# A minibinder against an archaeal nascent polypeptide-associated complex protein

A helical methionine, with several more methionines around it, marked the site on this target, the nascent polypeptide-associated complex protein from Archaea. Methionine's long, flexible, nonpolar side chain makes for a pliable, oily surface. The binder was a 65-residue miniprotein. All structures and binding effects described here came from computational prediction, not from laboratory measurement.

Target sequence: MFPGLGGMNPAQMKGMMKQLGIKSDELDAQKVTIELSNGKTIIFNNPQVTVVEMKNAKSYTISGEAIESEGHEGVSAEDIELVKAQTECSDEDARAALEESNGDIAEAIASLKKEE

Starting binder: SNLYLMTYYDEKLELLILVIYDEEKDKFEIRVFKMKEEEKEKVAERYAEELRKKYGKDVAIYDLD

The two are predicted to dock like this:
Amino acid sequence: MFPGLGGMNPAQMKGMMKQLGIKSDELDAQKVTIELSNGKTIIFNNPQVTVVEMKNAKSYTISGEAIESEGHEGVSAEDIELVKAQTECSDEDARAALEESNGDIAEAIASLKKEE
Amino acid sequence: SNLYLMTYYDEKLELLILVIYDEEKDKFEIRVFKMKEEEKEKVAERYAEELRKKYGKDVAIYDLD
Repeated sequence: MFPGLGGMNPAQMKGMMKQLGIKSDELDAQKVTIELSNGKTIIFNNPQVTVVEMKNAKSYTISGEAIESEGHEGVSAEDIELVKAQTECSDEDARAALEESNGDIAEAIASLKKEE
Repeated sequence: SNLYLMTYYDEKLELLILVIYDEEKDKFEIRVFKMKEEEKEKVAERYAEELRKKYGKDVAIYDLD
């Protein structure tokens, strides 16, 4: 348990932070993928990844060009229902097919029928 | 209770490392920015001002370098 910081001078603060042991390093990453809760995906190819660690905290910083998937937001409920009507698949299957087809309903339907 | 902003600059990696301590939660957060050393003080002050606005609290900056 750290003492209350309101009563610490700068030298005491600096000493405490040295005890926490801040460490920095660079990770040699080929790919970073972030799968968002809304279904979108962010992909970094060959990013610069830096990790900073201290006793009770760790932080990863990703720098580079990001590629975003338009996933669920590019796919309307209306399009999902159209695909389901033609293929008798689930909402999830219809959405996945539309995402793979970049919103092309005909291509999504053809893809699902091929897998049947 | 106050927020404390502690700063550390890693010269090898050219990183400004900001450690935010929230006294009420007894927890630390880290923010990391890549920049040249001559920019570190300006960015740290800007970040402190953003914290003051966001939380409505005083923020003291402690340079750990």

That methionine was the target's M17, and the binder's M6, V19 and L64 rested against it. Nearby, binder Y4 and Y62 touched target M13. The site continued onto the target's strands, where binder I17, I30 and V32 gathered around target V52. Binder D10 and K34 made hydrogen bonds to target S24 and Q48, respectively.

Each round mutated the working design, meaning the best binder so far, and was judged against it.

## Round 1: F28P/I30P

With F28P/I30P, the modelled complex seemed about as tightly bound, and the working design stayed unchanged. On the binder's third strand, P28 kept phenylalanine's contacts with target L20 and M54. P30 still touched target M54, A57 and S59 but no longer reached V52 or K58. Proline usually disrupts strands because it lacks a backbone amide hydrogen, and the contacts did not explain why it was tolerated here.

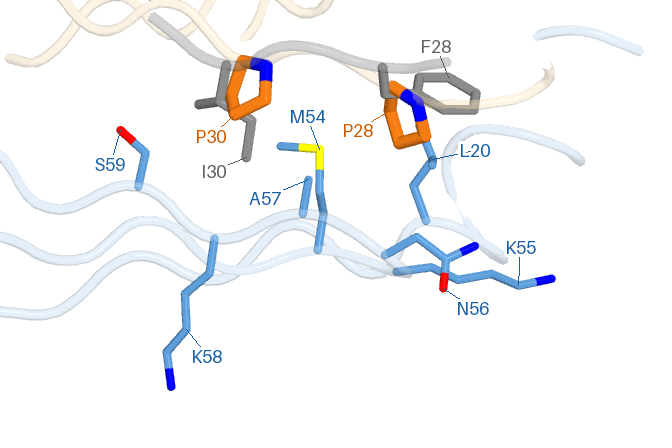
F28P/I30P near target L20, M54, A57 and S59, with old side chains in gray, new ones in orange and target residues in blue. Throughout, dashed lines are the polar contacts of just the one model drawn; some don't hold up in repeat predictions, and the text doesn't count them.

## Round 2: D63F

The D63F substitution was predicted to be neutral for affinity and was not kept. Neither aspartate nor phenylalanine made steady contact from this spot on the fourth strand, although neighboring binder L64 picked up target M13. A nonpolar ring presumably offered little without a surface to lie against.

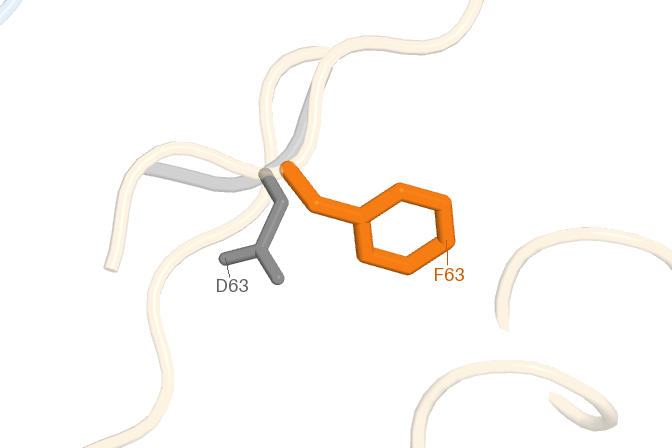
D63F, with no target residue close enough to be drawn.

## Round 3: L64M

L64M had essentially no effect on predicted binding, so leucine stayed. In this loop near the binder's end, leucine had touched target M17. Methionine reached target K14 as well, and binder Y21 gained contact with target M8. Touching more of the target did not by itself make a better design.

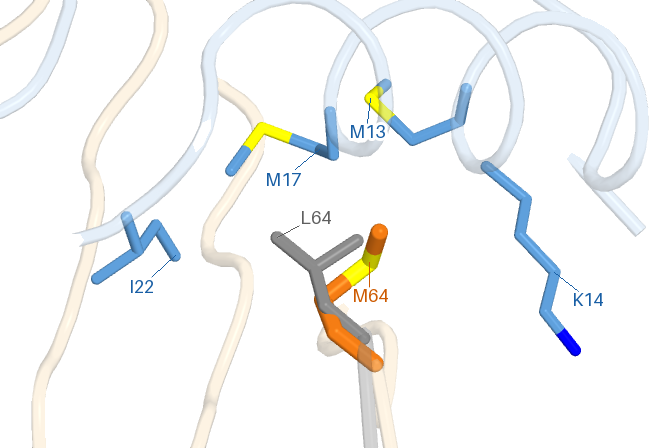
L64M beside target M13, K14, M17 and I22.

## Round 4: V19K/E23S

The V19K/E23S variant was expected to bind more weakly than the working design and was dropped. V19, on the second strand, had nestled against target M17 and M54, whereas loop residue E23 had no steady contact. The variant could not be placed reliably on the target, leaving its contacts unknown. Burying a charge between methionines was the likelier problem, though the two mutations were not separated.

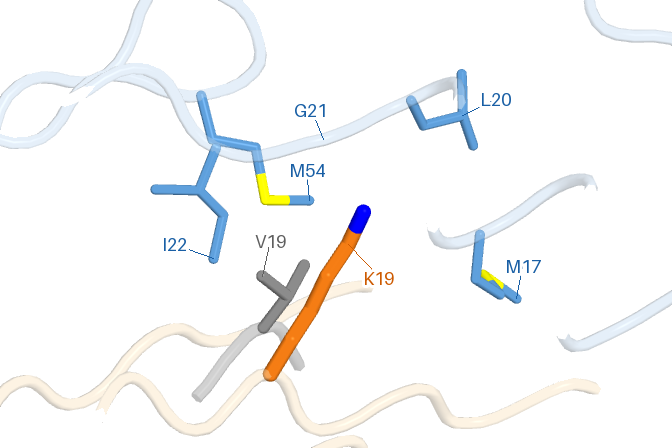
V19K with target M17, L20, I22 and M54.

## Round 5: Y4I/E23K

With Y4I/E23K, the computed complex appeared about as tight as before, and neither mutation was retained. On the first strand, tyrosine had touched target M13, while isoleucine met target F2 instead. Binder M6 also lost target M13, but binder Y8 gained target M17 and binder Y62 gained target G6. These shifts may have offset one another. Loop position 23 still had no steady partner.

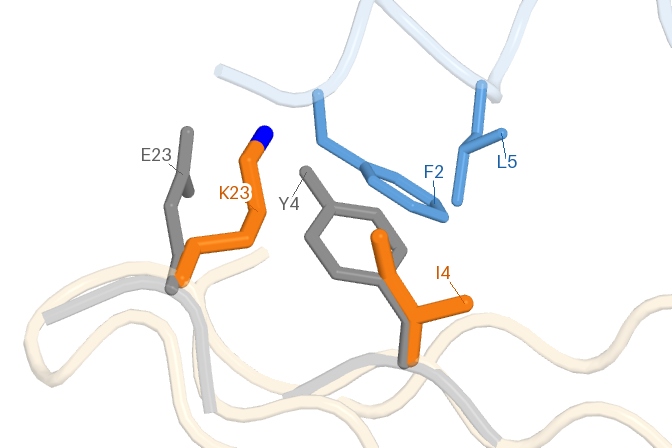
Y4I/E23K with target F2 and L5, the old binder laid onto the new pose.

## Round 6: I30L

The I30L substitution enhanced predicted affinity and entered the working design. On the third strand, isoleucine had lain against target V52, M54, A57, K58 and S59. Leucine kept all but M54 in this model, and binder I17 gained target I22. Leucine branches one carbon farther from the backbone than its isomer, so the gain plausibly came from a shape better suited to these target strands.

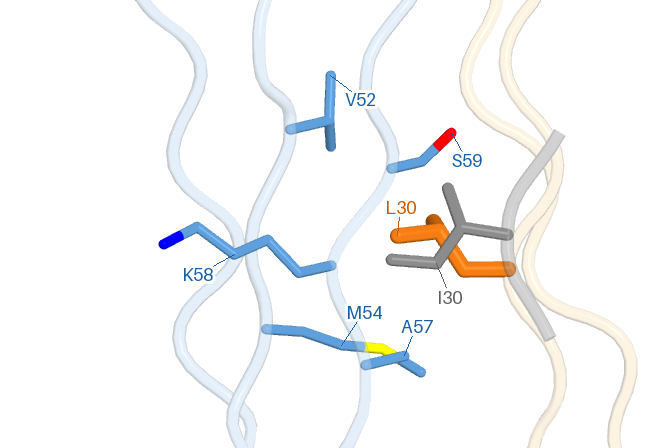
I30L against target V52, M54, A57, K58 and S59.

## Round 7: M6D/F28V

M6D/F28V was unfavorable for modelled binding and was discarded. In the working design, first-strand M6 lay against target M13 and M17, and F28 now touched target M16 and L20. No dependable pose emerged for the variant. A short, charged aspartate would be a poor partner for methionines, but the smaller side chain at position 28 could also have contributed.

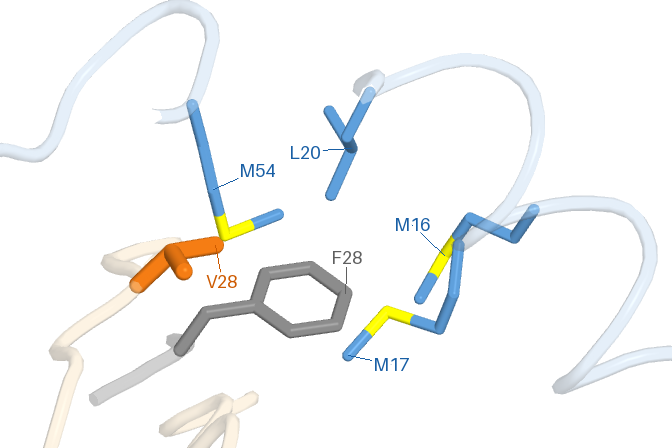
F28V near target M16, M17, L20 and M54.

## Round 8: L13Y/E29S

The L13Y/E29S variant was predicted to bind more strongly than the working design, and both mutations were carried forward. Loop residue L13 had touched target S24 and D25, and tyrosine extended that reach to target E26 and T50. Its broad ring and hydroxyl group seemed suited to this polar patch. Third-strand position 29 only grazed target M54 before and after, so the contacts pointed toward tyrosine without proving it responsible.

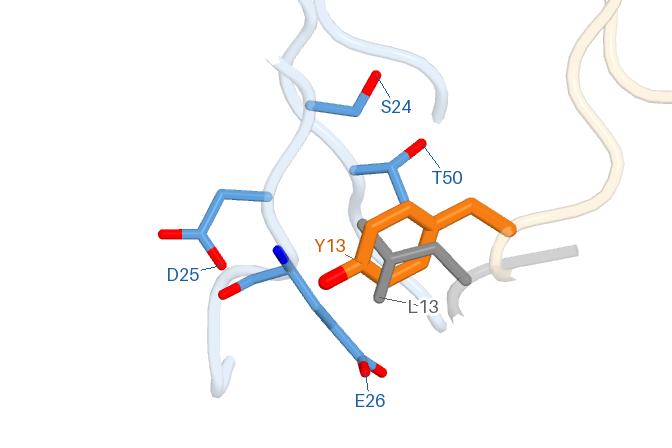
L13Y beside target S24, D25, E26 and T50.

## Round 9: Y13R

With Y13R, the modelled complex seemed more loosely bound, so tyrosine stayed. Arginine touched target S24 and hydrogen-bonded to its backbone but gave up target D25, E26 and T50. New contacts from binder L15 to target T50 and binder L64 to target K14 did not compensate. A positive charge might look attractive beside acidic residues, yet no salt bridge appeared, suggesting that the ring's coverage mattered more.

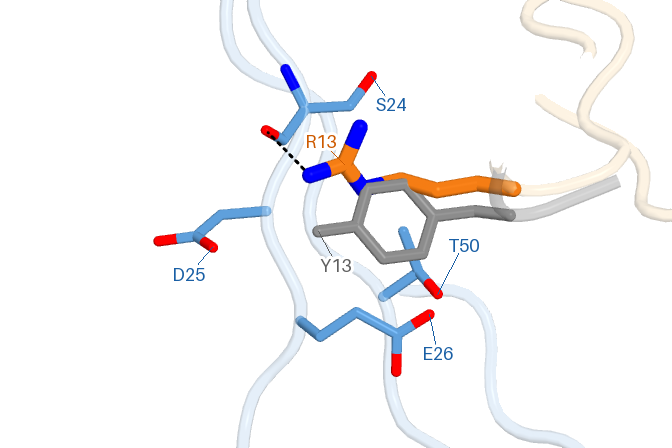
Y13R with target S24, D25, E26 and T50.

## Round 10: I17W

The I17W substitution reduced computed affinity and was set aside. On the second strand, tryptophan retained isoleucine's contacts with target I22 and V52 and added target K23. Binder L15 and F28 gained target T50 and M54, respectively. However, binder V19 lost target M54, and binder L30 lost target A57 and K58. The bulky ring may have kept its neighbors from seating properly.

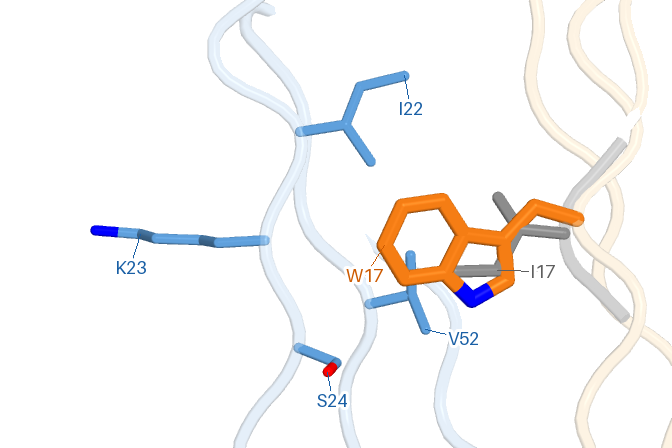
I17W near target I22, K23, S24 and V52.

## Round 11: M6R/F28L

M6R/F28L was strongly unfavorable for predicted binding and was rejected. R6 kept target M17 and hydrogen-bonded to the backbone of target K14, but lost methionine's contact with target M13. L28 kept target L20 while trading target M16 for M54.

The disturbance spread: binder Y62 lost target M13 and a hydrogen bond to the backbone of target M8, while binder Y21 moved from target M8 to L5 and M13. As in round 7, a charge at position 6 was a plausible cause, though position 28 had again changed too.

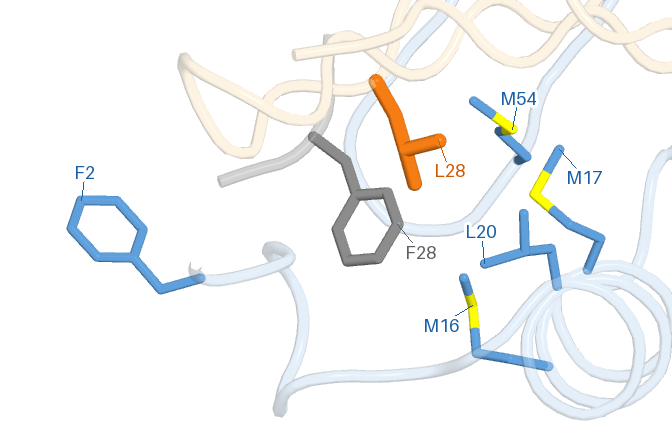
F28L with target F2, M16, M17, L20 and M54.

## Round 12: V19W/F28V

The V19W/F28V variant was expected to bind far more weakly than the working design and was not adopted. V19 had sat against target M17 and M54, and F28 against target M16 and L20, but the variant's placement was too uncertain to read contacts from. Tryptophan may have been too large for valine's space, with the loss of the ring at position 28 a possible further cost.

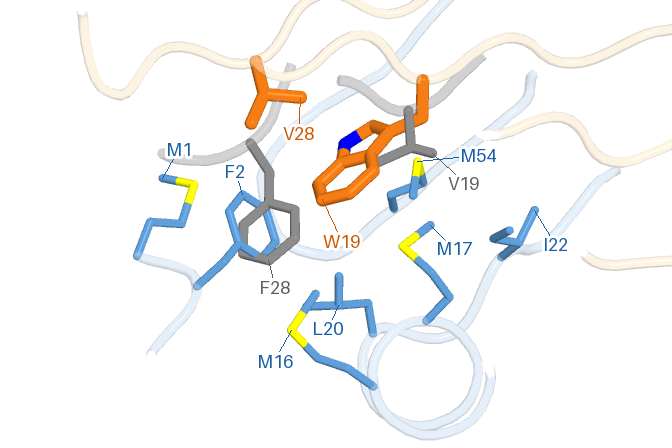
V19W/F28V near target M16, M17, L20, I22 and M54.

## Round 13: L30V

With L30V, the predicted complex seemed far more loosely bound, and leucine remained. In the working design, L30 now spanned target V52, M54, A57, K58 and S59, whereas valine reached only M54. Being one carbon shorter apparently cost it most of that patch. Length could not be the whole explanation, however, since proline had been tolerated here alongside F28P in the starting design.

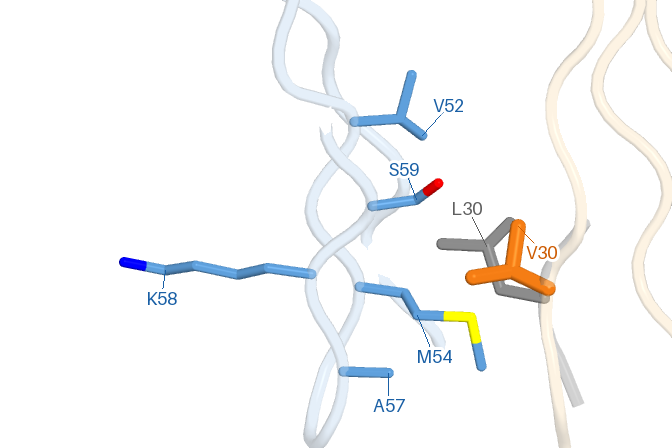
L30V against target V52, M54, A57, K58 and S59.

## Round 14: D10E/Y13K

The D10E/Y13K pair lowered predicted affinity and was dropped. First-strand D10 had hydrogen-bonded to target S24, but the longer glutamate found no steady partner. K13 touched that serine and hydrogen-bonded to it, while losing tyrosine's contacts with target D25, E26 and T50. This echoed round 9, although either mutation could have contributed.

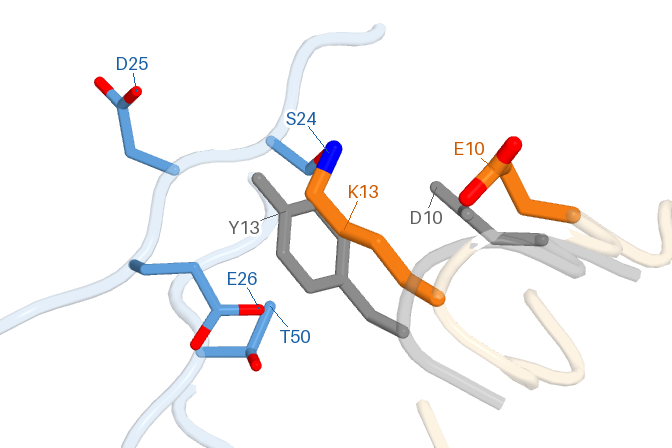
D10E/Y13K beside target S24, D25, E26 and T50.

## Round 15: V19W/F28I

V19W/F28I was strongly unfavorable for computed binding, leaving the working design unchanged. Without a trustworthy pose, nothing showed what became of V19's contacts with target M17 and M54, or F28's with target M16 and L20. The repeated setback strengthened the suspicion that tryptophan crowded position 19, but both such variants also carried a beta-branched residue at position 28.

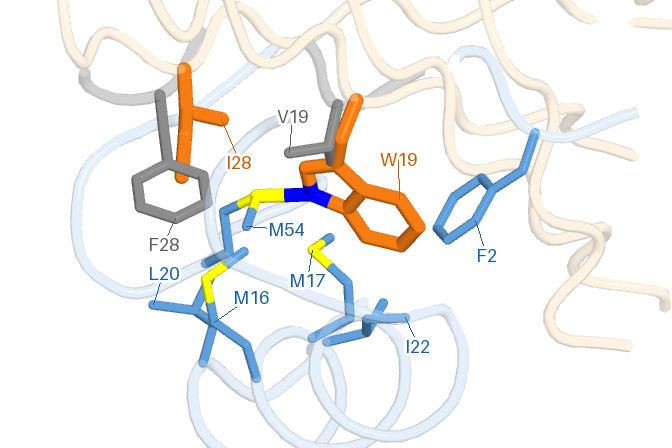
V19W/F28I with target M16, M17, L20, I22 and M54.

## Round 16: E14N/K42R

The E14N/K42R variant was predicted to bind on par with the working design and was not kept. Position 14 lay on the binder's second strand and position 42 on its helix. Neither engaged the target steadily before or after, which probably explained why removing one charge and conserving another mattered so little.

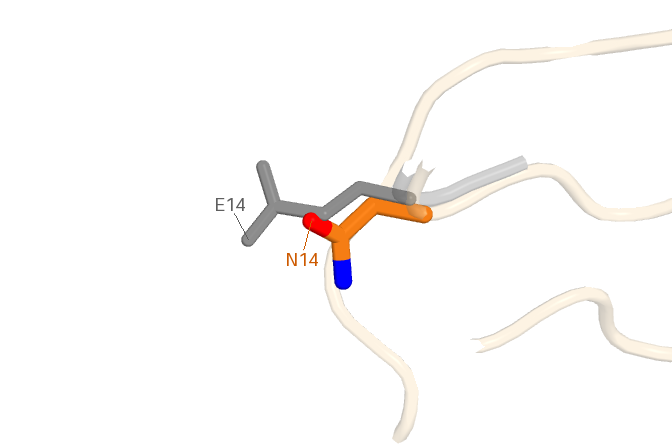
E14N, with no target residue near enough to be shown.

## Round 17: Y8Q/L64A

With Y8Q/L64A, the modelled complex seemed more tightly bound, and both mutations joined the working design. First-strand Y8 had lacked steady contact, whereas glutamine brushed target M17 and I22. Alanine preserved leucine's contact with target M17, and binder Y21 gained target M16. Trimming bulk around the target's helix may have let the surfaces settle together, though neither mutation was tested alone.

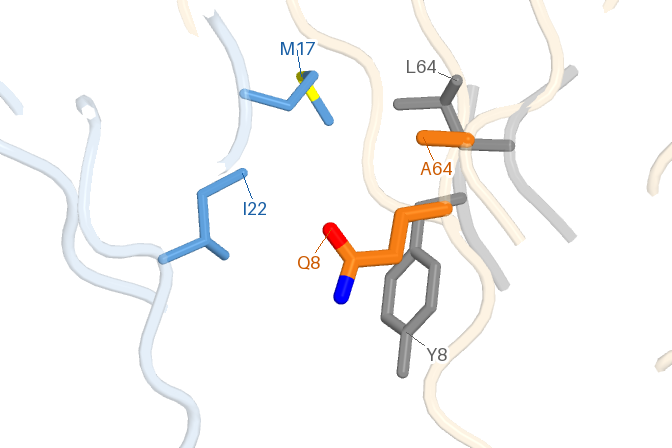
Y8Q/L64A near target M17 and I22.

## Round 18: F28N/I61M

The F28N/I61M pair enhanced predicted affinity and was carried forward. Asparagine kept phenylalanine's contact with target L20 but released target M16, which binder M6 picked up. Position 61, on the binder's fourth strand, had no steady contact in either form. The contacts did not clearly explain the gain, but position 28 evidently did not require an aromatic ring.

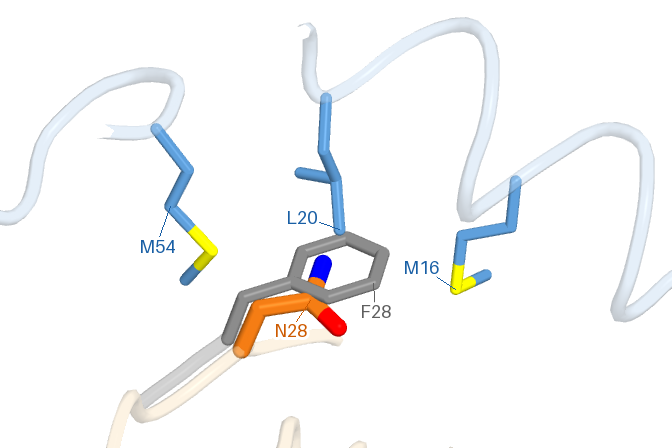
F28N beside target M16, L20 and M54.

## Round 19: Y21L/K34R

Y21L/K34R was unfavorable for modelled binding and was discarded. Third-strand K34 by now only skimmed target Q48, T61 and S63, while arginine hydrogen-bonded to target T50 and S63 and lay against target T61. On the second strand, however, L21 kept target M16 but lost tyrosine's contact with target M8. Binder Y4 also lost target G7 and its hydrogen bond to the backbone of target M8. Those losses may have outweighed the new hydrogen bonds.

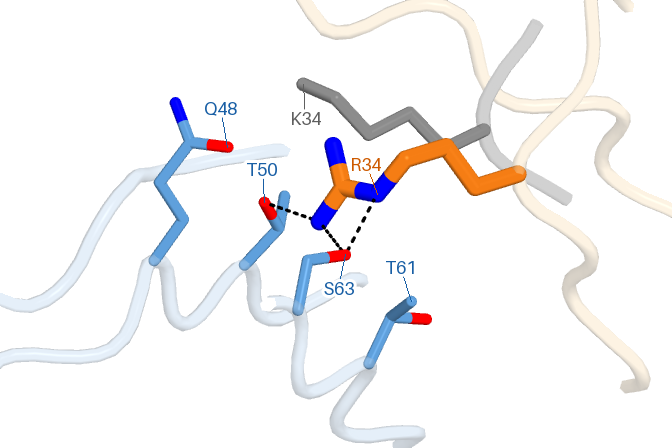
K34R with target Q48, T50, T61 and S63.

## The final design

The best design was the one from round 18, carrying Y8Q/L13Y/F28N/E29S/I30L/I61M/L64A. It was predicted to bind far better than the starting binder, and its interface was modelled with confidence.

Final binder: SNLYLMTQYDEKYELLILVIYDEEKDKNSLRVFKMKEEEKEKVAERYAEELRKKYGKDVAMYDAD

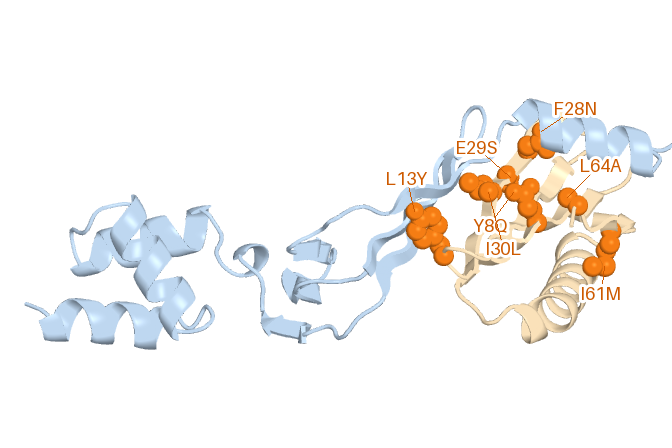
The whole final complex, with the target in pale blue, the binder in pale orange and side chains that differ from the start as orange spheres.

## What this target wants from a binder

The predictions favored uncharged, well-fitted side chains against the target's methionines. Binder M6 met target M13, M16 and M17, while the compact V19 met target M17, L20 and M54. Binder Y4, Y21 and Y62 lined the target's helix and the loop before it, with Y4 hydrogen-bonding to the backbone of target M8. Smaller residues were favored nearby, namely binder Q8, N28 and A64, though each arrived as part of a pair.

On the target's strands, the models favored medium-sized aliphatic residues, with binder I17, L30 and V32 surrounding target V52. Leucine at position 30 had the most direct support, having outperformed both isoleucine and valine in single mutations. At the polar edge, the favored arrangement had binder D10 hydrogen-bonded to target S24 and binder Y13 spread across target S24, D25, E26 and T50.

The predictions argued against tryptophan at binder position 17, valine at 30 and a positive charge in place of tyrosine at 13. On the less direct evidence of paired mutations, they also disfavored a charge at 6, lysine or tryptophan at 19, and Y21L together with K34R. Variants that gained hydrogen bonds while giving up existing packing were predicted to bind more weakly.